The target is the SMODS and SLOG-associating 2TM effector domain-containing protein from Rhizobium.

Target sequence: MSEKWKKAEAFDITPEMPEEEIRKAAVDYAKCHSHWYEVQSRRMGELWNYITFSTIVLSAISSVVSAYNHDPEWRFIPAGLSALATFCAAYLTQFRVRDLWQIRESGRIDAEKLVAKAQLIGTAQNGAPFAEAIALRQELHDLELAQTEQFFVVPKKAKT

Starting minibinder: GEKKFRKGVKAIADAVPAFKRQMAEDNPSAQKKADEIEKKIRDAIDAGEPPEAVAILIVILHFAFFFHYFFPELN

The two are predicted to dock like this:
Amino acid sequence: MSEKWKKAEAFDITPEMPEEEIRKAAVDYAKCHSHWYEVQSRRMGELWNYITFSTIVLSAISSVVSAYNHDPEWRFIPAGLSALATFCAAYLTQFRVRDLWQIRESGRIDAEKLVAKAQLIGTAQNGAPFAEAIALRQELHDLELAQTEQFFVVPKKAKT
Amino acid sequence: GEKKFRKGVKAIADAVPAFKRQMAEDNPSAQKKADEIEKKIRDAIDAGEPPEAVAILIVILHFAFFFHYFFPELN
Repeated sequence: MSEKWKKAEAFDITPEMPEEEIRKAAVDYAKCHSHWYEVQSRRMGELWNYITFSTIVLSAISSVVSAYNHDPEWRFIPAGLSALATFCAAYLTQFRVRDLWQIRESGRIDAEKLVAKAQLIGTAQNGAPFAEAIALRQELHDLELAQTEQFFVVPKKAKT
Repeated sequence: GEKKFRKGVKAIADAVPAFKRQMAEDNPSAQKKADEIEKKIRDAIDAGEPPEAVAILIVILHFAFFFHYFFPELN
């Protein structure tokens, strides 16, 4: 299945649009963002789980071979497997895989809150559906900016 | 001894495909690949392959699944 959530659907509304059309456009836009974060969070979590499991498997095989191997031709295999397990563990740390997973999951939760907010557009006493939708659009853009800063930022505090 | 070696390798051989099936829950192509990997490992064990060879086969197939799952356009 190659179904992919599109991140940047057009959010094209006008002040003259009916309230229901404005609300639907805002909900659809927020849902696109929420689904994108859901996919990214799932993929980062799958990567973390896979590489973590790889270190366990490589270590387990290395231990079994080291403890029970009677063939001298295979004496360097445990060392190679252990080195590969070490590289897997270093990859997780170097690329901050668990941190990036947490960042995208937080983004999913925040985007789902904005979906719920979008569903309430036009229901307040001073309902202004167009203005509420534009504010929601800005909140989603602010979420994306915050996500980008967290995802690509180098820890600056460690240098001070 | 050798009996414990085969038992240890067999335990790992059972766990690796199970993990892959759990990871591929909503991905029929990856489920099929996990089934193929399990069959290859089981066939090697049933054919009496040395436990060293089975262990290396498990590692090779584990990383082959990695590329199938994360880079499907290369398959």

All structures and outcomes here are computed predictions, with no experimental test behind them.

## Mutant 1

Problem: What does Ile12Leu do to the starting design?

Solution: It brings a predicted loss. Ile12, in the binder's first helix, rests against target Ala60 and Ile61, whereas the mutant cannot be placed reliably. Leucine is similarly sized and hydrophobic, so branching probably matters here.

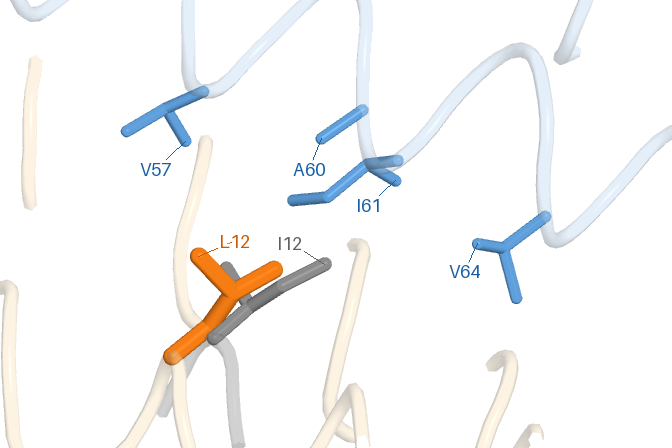
Ile12Leu beside target Val57, Ala60, Ile61 and Val64, with the old side chain gray, the new one orange and target residues blue. Each close-up shows one of several predicted models, with close polar atoms joined by dashes; only those that persist from model to model count as bonds in the text.

## Mutant 2

Problem: How does the starting design respond to Glu52Thr+Phe63Glu?

Solution: The predicted loss is large, with no dependable binding arrangement. In the binder's third helix, Glu52 originally meets target Trp74, and Phe63 meets target Leu58 and Leu84. Burying a charge among leucines is plausibly costly, though neither edit is isolated.

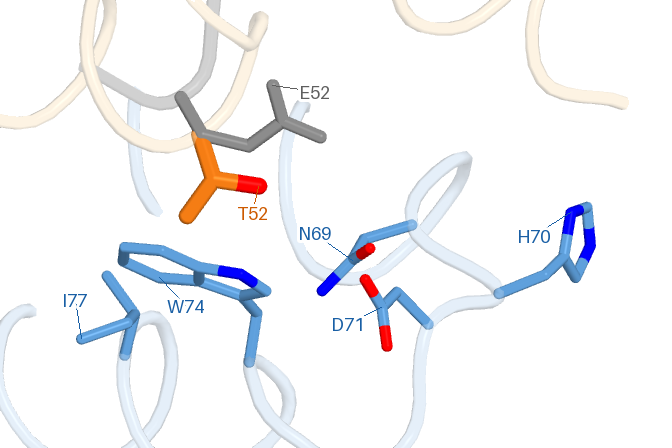
Glu52Thr near target Asn69, Asp71 and Trp74.

## Mutant 3

Problem: What follows from Met23Arg+Glu52Asp?

Solution: A large predicted loss follows, and the binder's placement becomes uncertain. Arginine may fit poorly where Met23 lies against target Glu46 and Tyr50. Aspartate shortens the side chain that reaches target Trp74 while retaining a charge that could repel target Asp71. Either edit could be responsible.

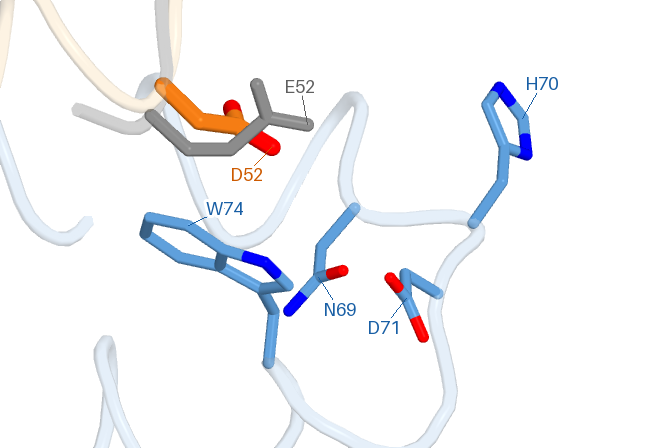
Glu52Asp near target Asn69, His70, Asp71 and Trp74.

## Mutant 4

Problem: How does Asp26Asn+Phe66Ile fare?

Solution: It suffers a large predicted loss and yields no trustworthy complex. The binder's loop residue Asp26 has no lasting target contact, while Phe66 engages target Tyr50 through packing and a backbone hydrogen bond. Losing the aromatic ring is the likelier cause, although the edits come together.

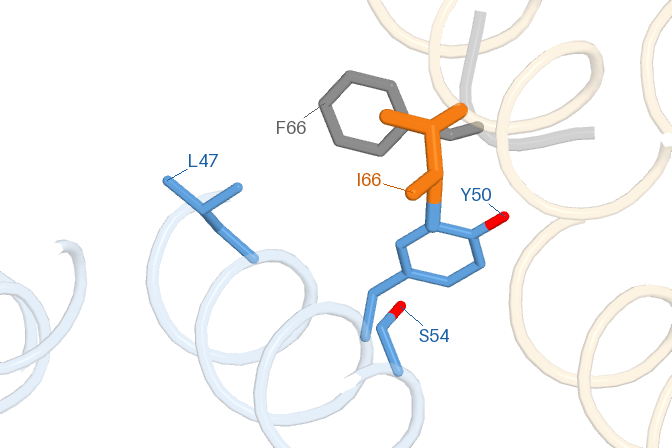
Phe66Ile beside target Leu47, Tyr50 and Ser54.

## Mutant 5

Problem: What is the effect of Val59Leu?

Solution: The result is a large predicted loss. Val59, in the binder's third helix, sits against target Leu58; with leucine, no reliable fit emerges. The space may be too tight for a longer side chain.

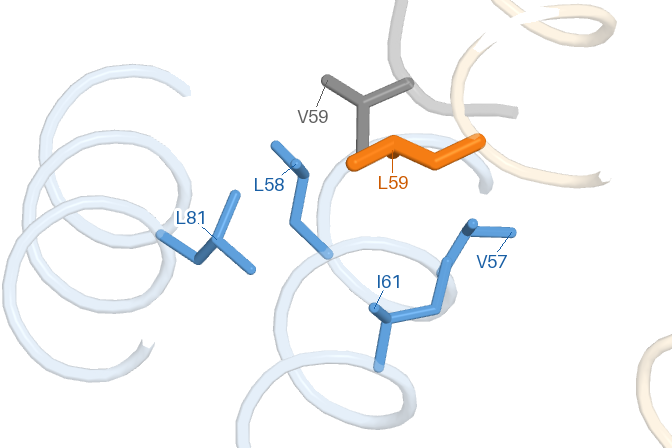
Val59Leu among target Val57, Leu58, Ile61 and Leu81.

## Mutant 6

Problem: How does Gly1Ser+Glu25Lys compare with the starting design?

Solution: It gives a predicted gain and becomes the best design so far. Both positions lie in binder loops: residue 1 only grazes target Tyr68 before and after, and residue 25 makes no lasting contact either way. Binder Glu52 is no longer close to the like-charged target Asp71, which may help, but the edited residues' contacts do not explain the gain.

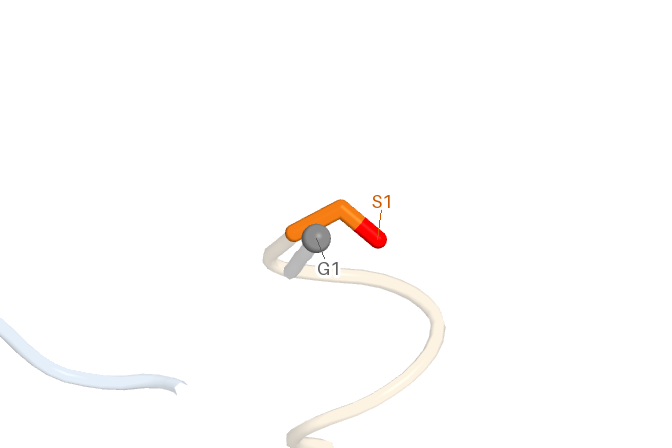
Gly1Ser, with no target residue near enough to draw.

## Mutant 7

Problem: What happens when this design receives Ser1Trp+Phe70Ile?

Solution: There is a large predicted loss, leaving the binding arrangement unresolved. Ser1 merely brushes target Tyr68, but Phe70 lies against target Glu46, Leu47 and Tyr50. Isoleucine may not span that patch, though the bulky tryptophan could also interfere.

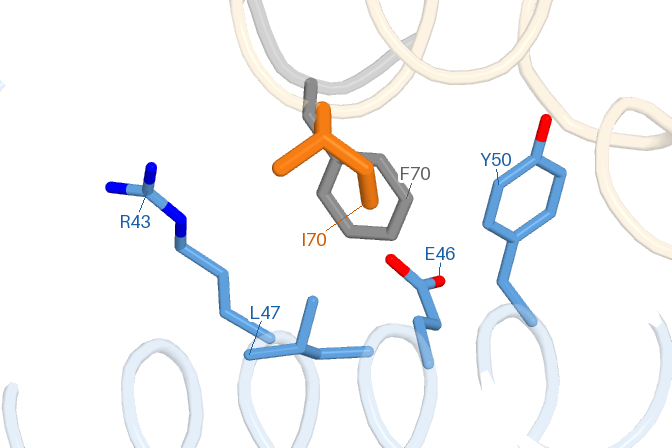
Phe70Ile beside target Arg43, Glu46, Leu47 and Tyr50.

## Mutant 8

Problem: What does Phe5Met do in the first helix?

Solution: It produces a predicted gain and is carried forward. Methionine keeps phenylalanine's contacts with target Val64, Val65, Tyr68 and Asn69. Elsewhere, binder Ile56, Val59 and Phe63 pick up target Ile77, Leu81 and Ser54 respectively, while binder Glu52 loses a hydrogen bond to target Asn69. The flexible side chain may let the third helix settle closer.

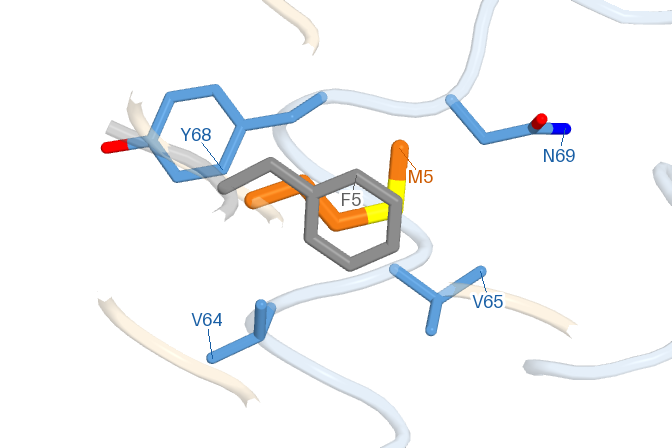
Phe5Met beside target Val64, Val65, Tyr68 and Asn69.

## Mutant 9

Problem: How does Ser1Asp+Val9Trp compare with the best design so far?

Solution: It shows a large predicted loss, and the binder finds no convincing position. Beforehand, Ser1 lightly touches target Tyr68 and His70, and Val9 just reaches target Val64. Tryptophan may overfill that gap, but the new charge cannot be excluded as a cause.

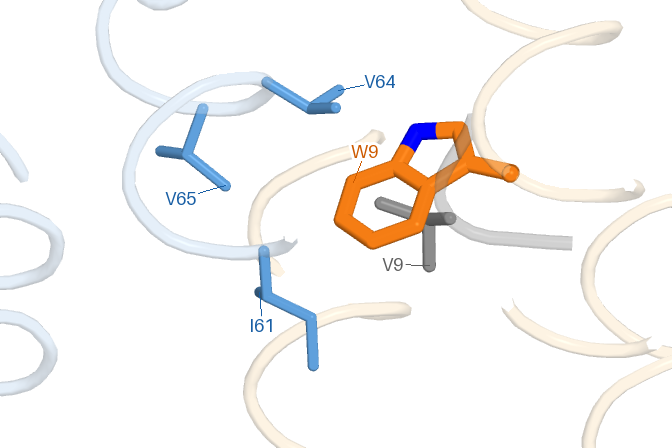
Val9Trp facing target Ile61, Val64 and Val65.

## Mutant 10

Problem: What comes of Met23His?

Solution: This edit causes a large predicted loss. In the first helix, Met23 contacts target Glu46, whereas histidine contacts target Tyr50 instead. Binder Phe63 and Phe66 newly reach target Cys88 and Ile51 respectively, without compensating. A short, polar ring may be a poor substitute for methionine's flexible chain, though the contacts hardly explain so large an effect.

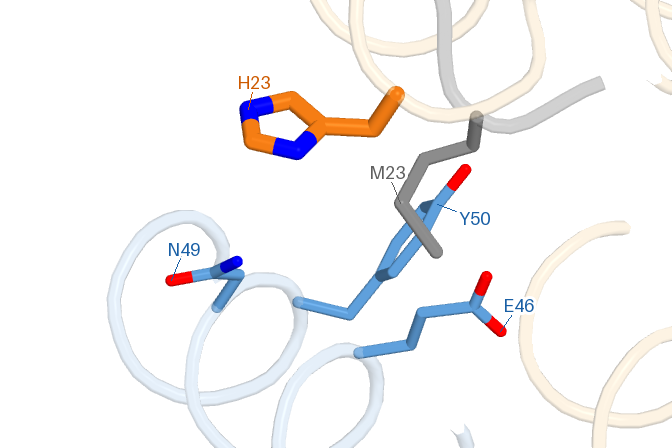
Met23His near target Glu46, Asn49 and Tyr50.

## Mutant 11

Problem: Where does Val9Ile+Lys20His lead?

Solution: It leads to a predicted gain, and both first-helix edits join the best design so far. Isoleucine's extra carbon turns a glancing contact with target Val64 into packing. Where Lys20 only skims target Tyr50, histidine lies against it and forms a hydrogen bond. Binder His62 also gains a hydrogen bond to that tyrosine, while binder Ile58 leaves target Ile61. Either edit, or both, may supply the benefit.

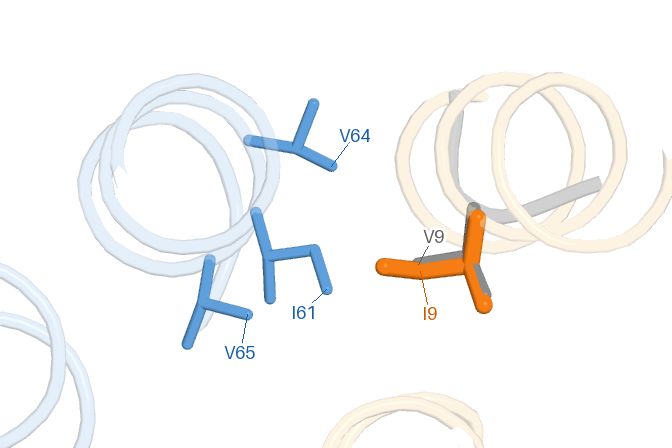
Val9Ile facing target Ile61, Val64 and Val65.

## Mutant 12

Problem: How does this design respond to Lys4Tyr?

Solution: The prediction is essentially unchanged, so Lys4 stays. Both side chains lean on target Tyr68, suggesting that lysine's hydrocarbon stem serves about as well as a ring. Binder His20 loses its packing against target Tyr50 without an evident net cost.

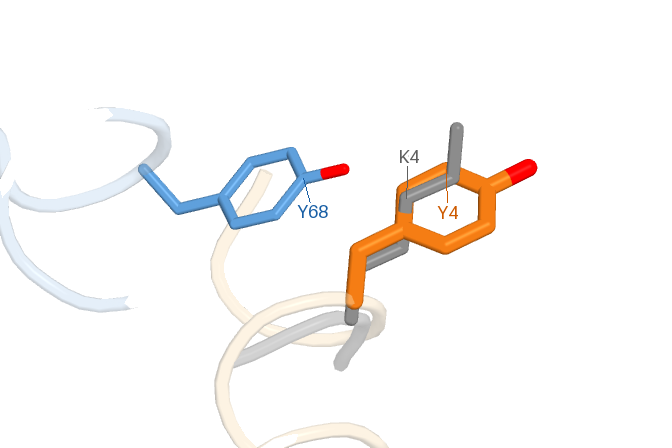
Lys4Tyr beside target Tyr68.

## Mutant 13

Problem: What is the effect of Glu52Asn?

Solution: It is predicted to be about neutral and is not kept. Glu52 rests against target Asn69 and Trp74; asparagine hydrogen-bonds to the former and still meets the latter. Binder Ala53 loses contact with target Trp74. A negative charge seems unnecessary at position 52.

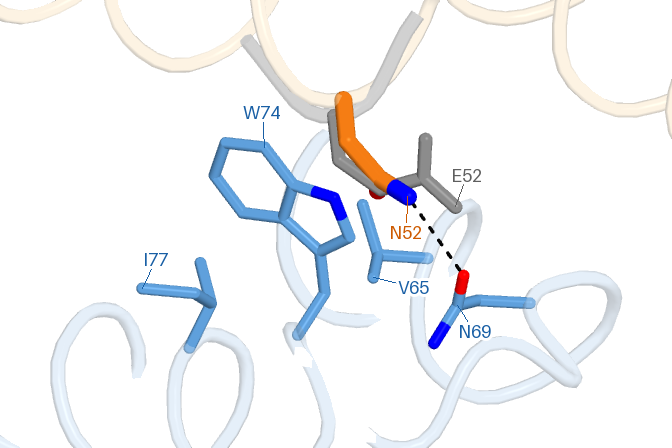
Glu52Asn among target Val65, Asn69, Trp74 and Ile77.

## Mutant 14

Problem: What does Val59Gln+Phe66Met do in the third helix?

Solution: A large predicted loss results, with no credible placement on the target. Val59 normally contacts target Leu58 and Leu81, and Phe66 contacts target Leu47 and Tyr50. A polar amide among leucines and the removal of an aromatic face could each hurt.

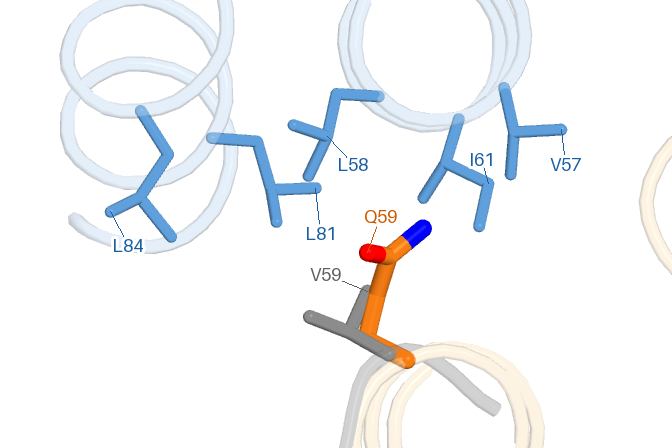
Val59Gln among target Leu58, Ile61, Leu81 and Leu84.

## Mutant 15

Problem: How does Val16Gly+Tyr69Asn fare?

Solution: The pair incurs a large predicted loss. Val16 covers target Phe53 and Val57, while glycine, which also tends to destabilize helices, scarcely reaches the former. Binder Tyr69 packs and hydrogen-bonds with target Glu46, but its replacement holds no lasting contact. Binder His20 also lets go of target Tyr50. New contacts from binder Phe19 and Ile58 apparently cannot offset this, and neither edit can be singled out.

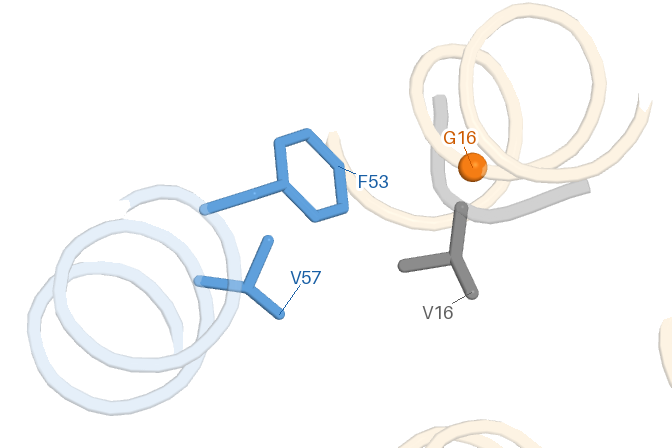
Val16Gly opposite target Phe53 and Val57.

## Mutant 16

Problem: What happens with Ile9Leu?

Solution: The prediction stays about level, and Ile9 is retained. Leucine keeps the contact with target Val64 and adds target Ile61, which binder Ile58 also regains, while binder Ala53 loses target Trp74. Either branching pattern appears acceptable here.

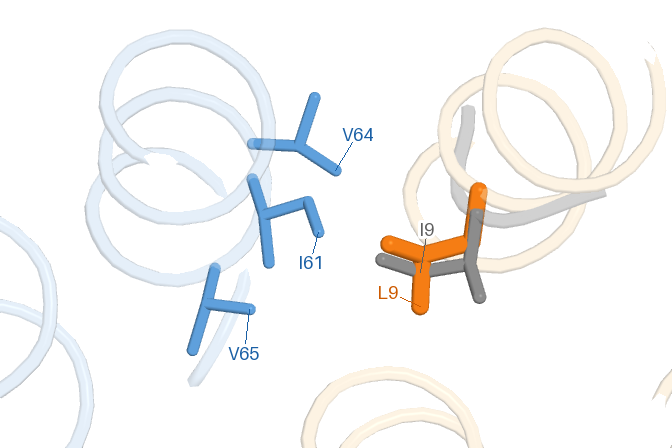
Ile9Leu facing target Ile61, Val64 and Val65.

## What the target wants

The best design overall carries Gly1Ser+Phe5Met+Val9Ile+Lys20His+Glu25Lys, a large predicted gain over the start, with a confidently modelled interface.

Final sequence: SEKKMRKGIKAIADAVPAFHRQMAKDNPSAQKKADEIEKKIRDAIDAGEPPEAVAILIVILHFAFFFHYFFPELN

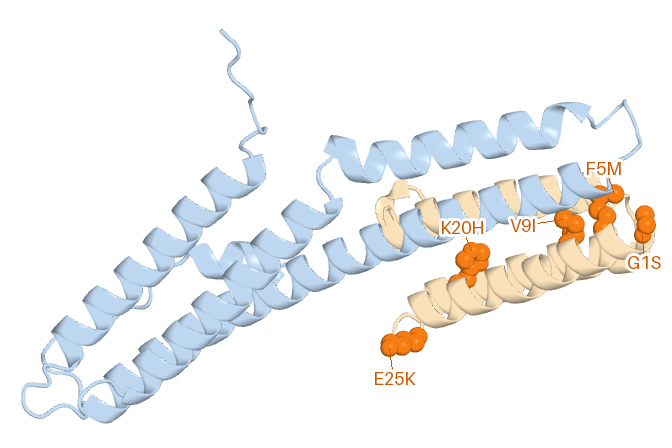
The final complex, with the target pale blue, the binder pale orange and side chains that differ from the start as orange spheres.

The predictions favor a closely fitted, mostly hydrophobic face built from the binder's first and third helices. On the first, they favor flexible methionine at position 5, isoleucine or leucine at 9, isoleucine at 12 and valine at 16, covering the target from Phe53 to Asn69. On the third, compact Val59 and aromatic Phe63 meet target Leu58, while Ile56 meets target Trp74 and Ile77.

Target Tyr50 is the hub, surrounded by binder Phe19, His20, Met23, His62, Phe65, Phe66 and Phe70. The favored design combines aromatic packing there with histidine hydrogen bonds, and binder Tyr69 bonds to target Glu46 nearby. Binder positions 4 and 52 have some latitude, accepting tyrosine and asparagine respectively.

The predictions argue most directly against leucine at binder positions 12 or 59 and histidine at 23. Paired edits suggest, less certainly, avoiding polar or charged side chains at 59 and 63, tryptophan at 9, glycine at 16, and removal of the rings at 66, 69 and 70.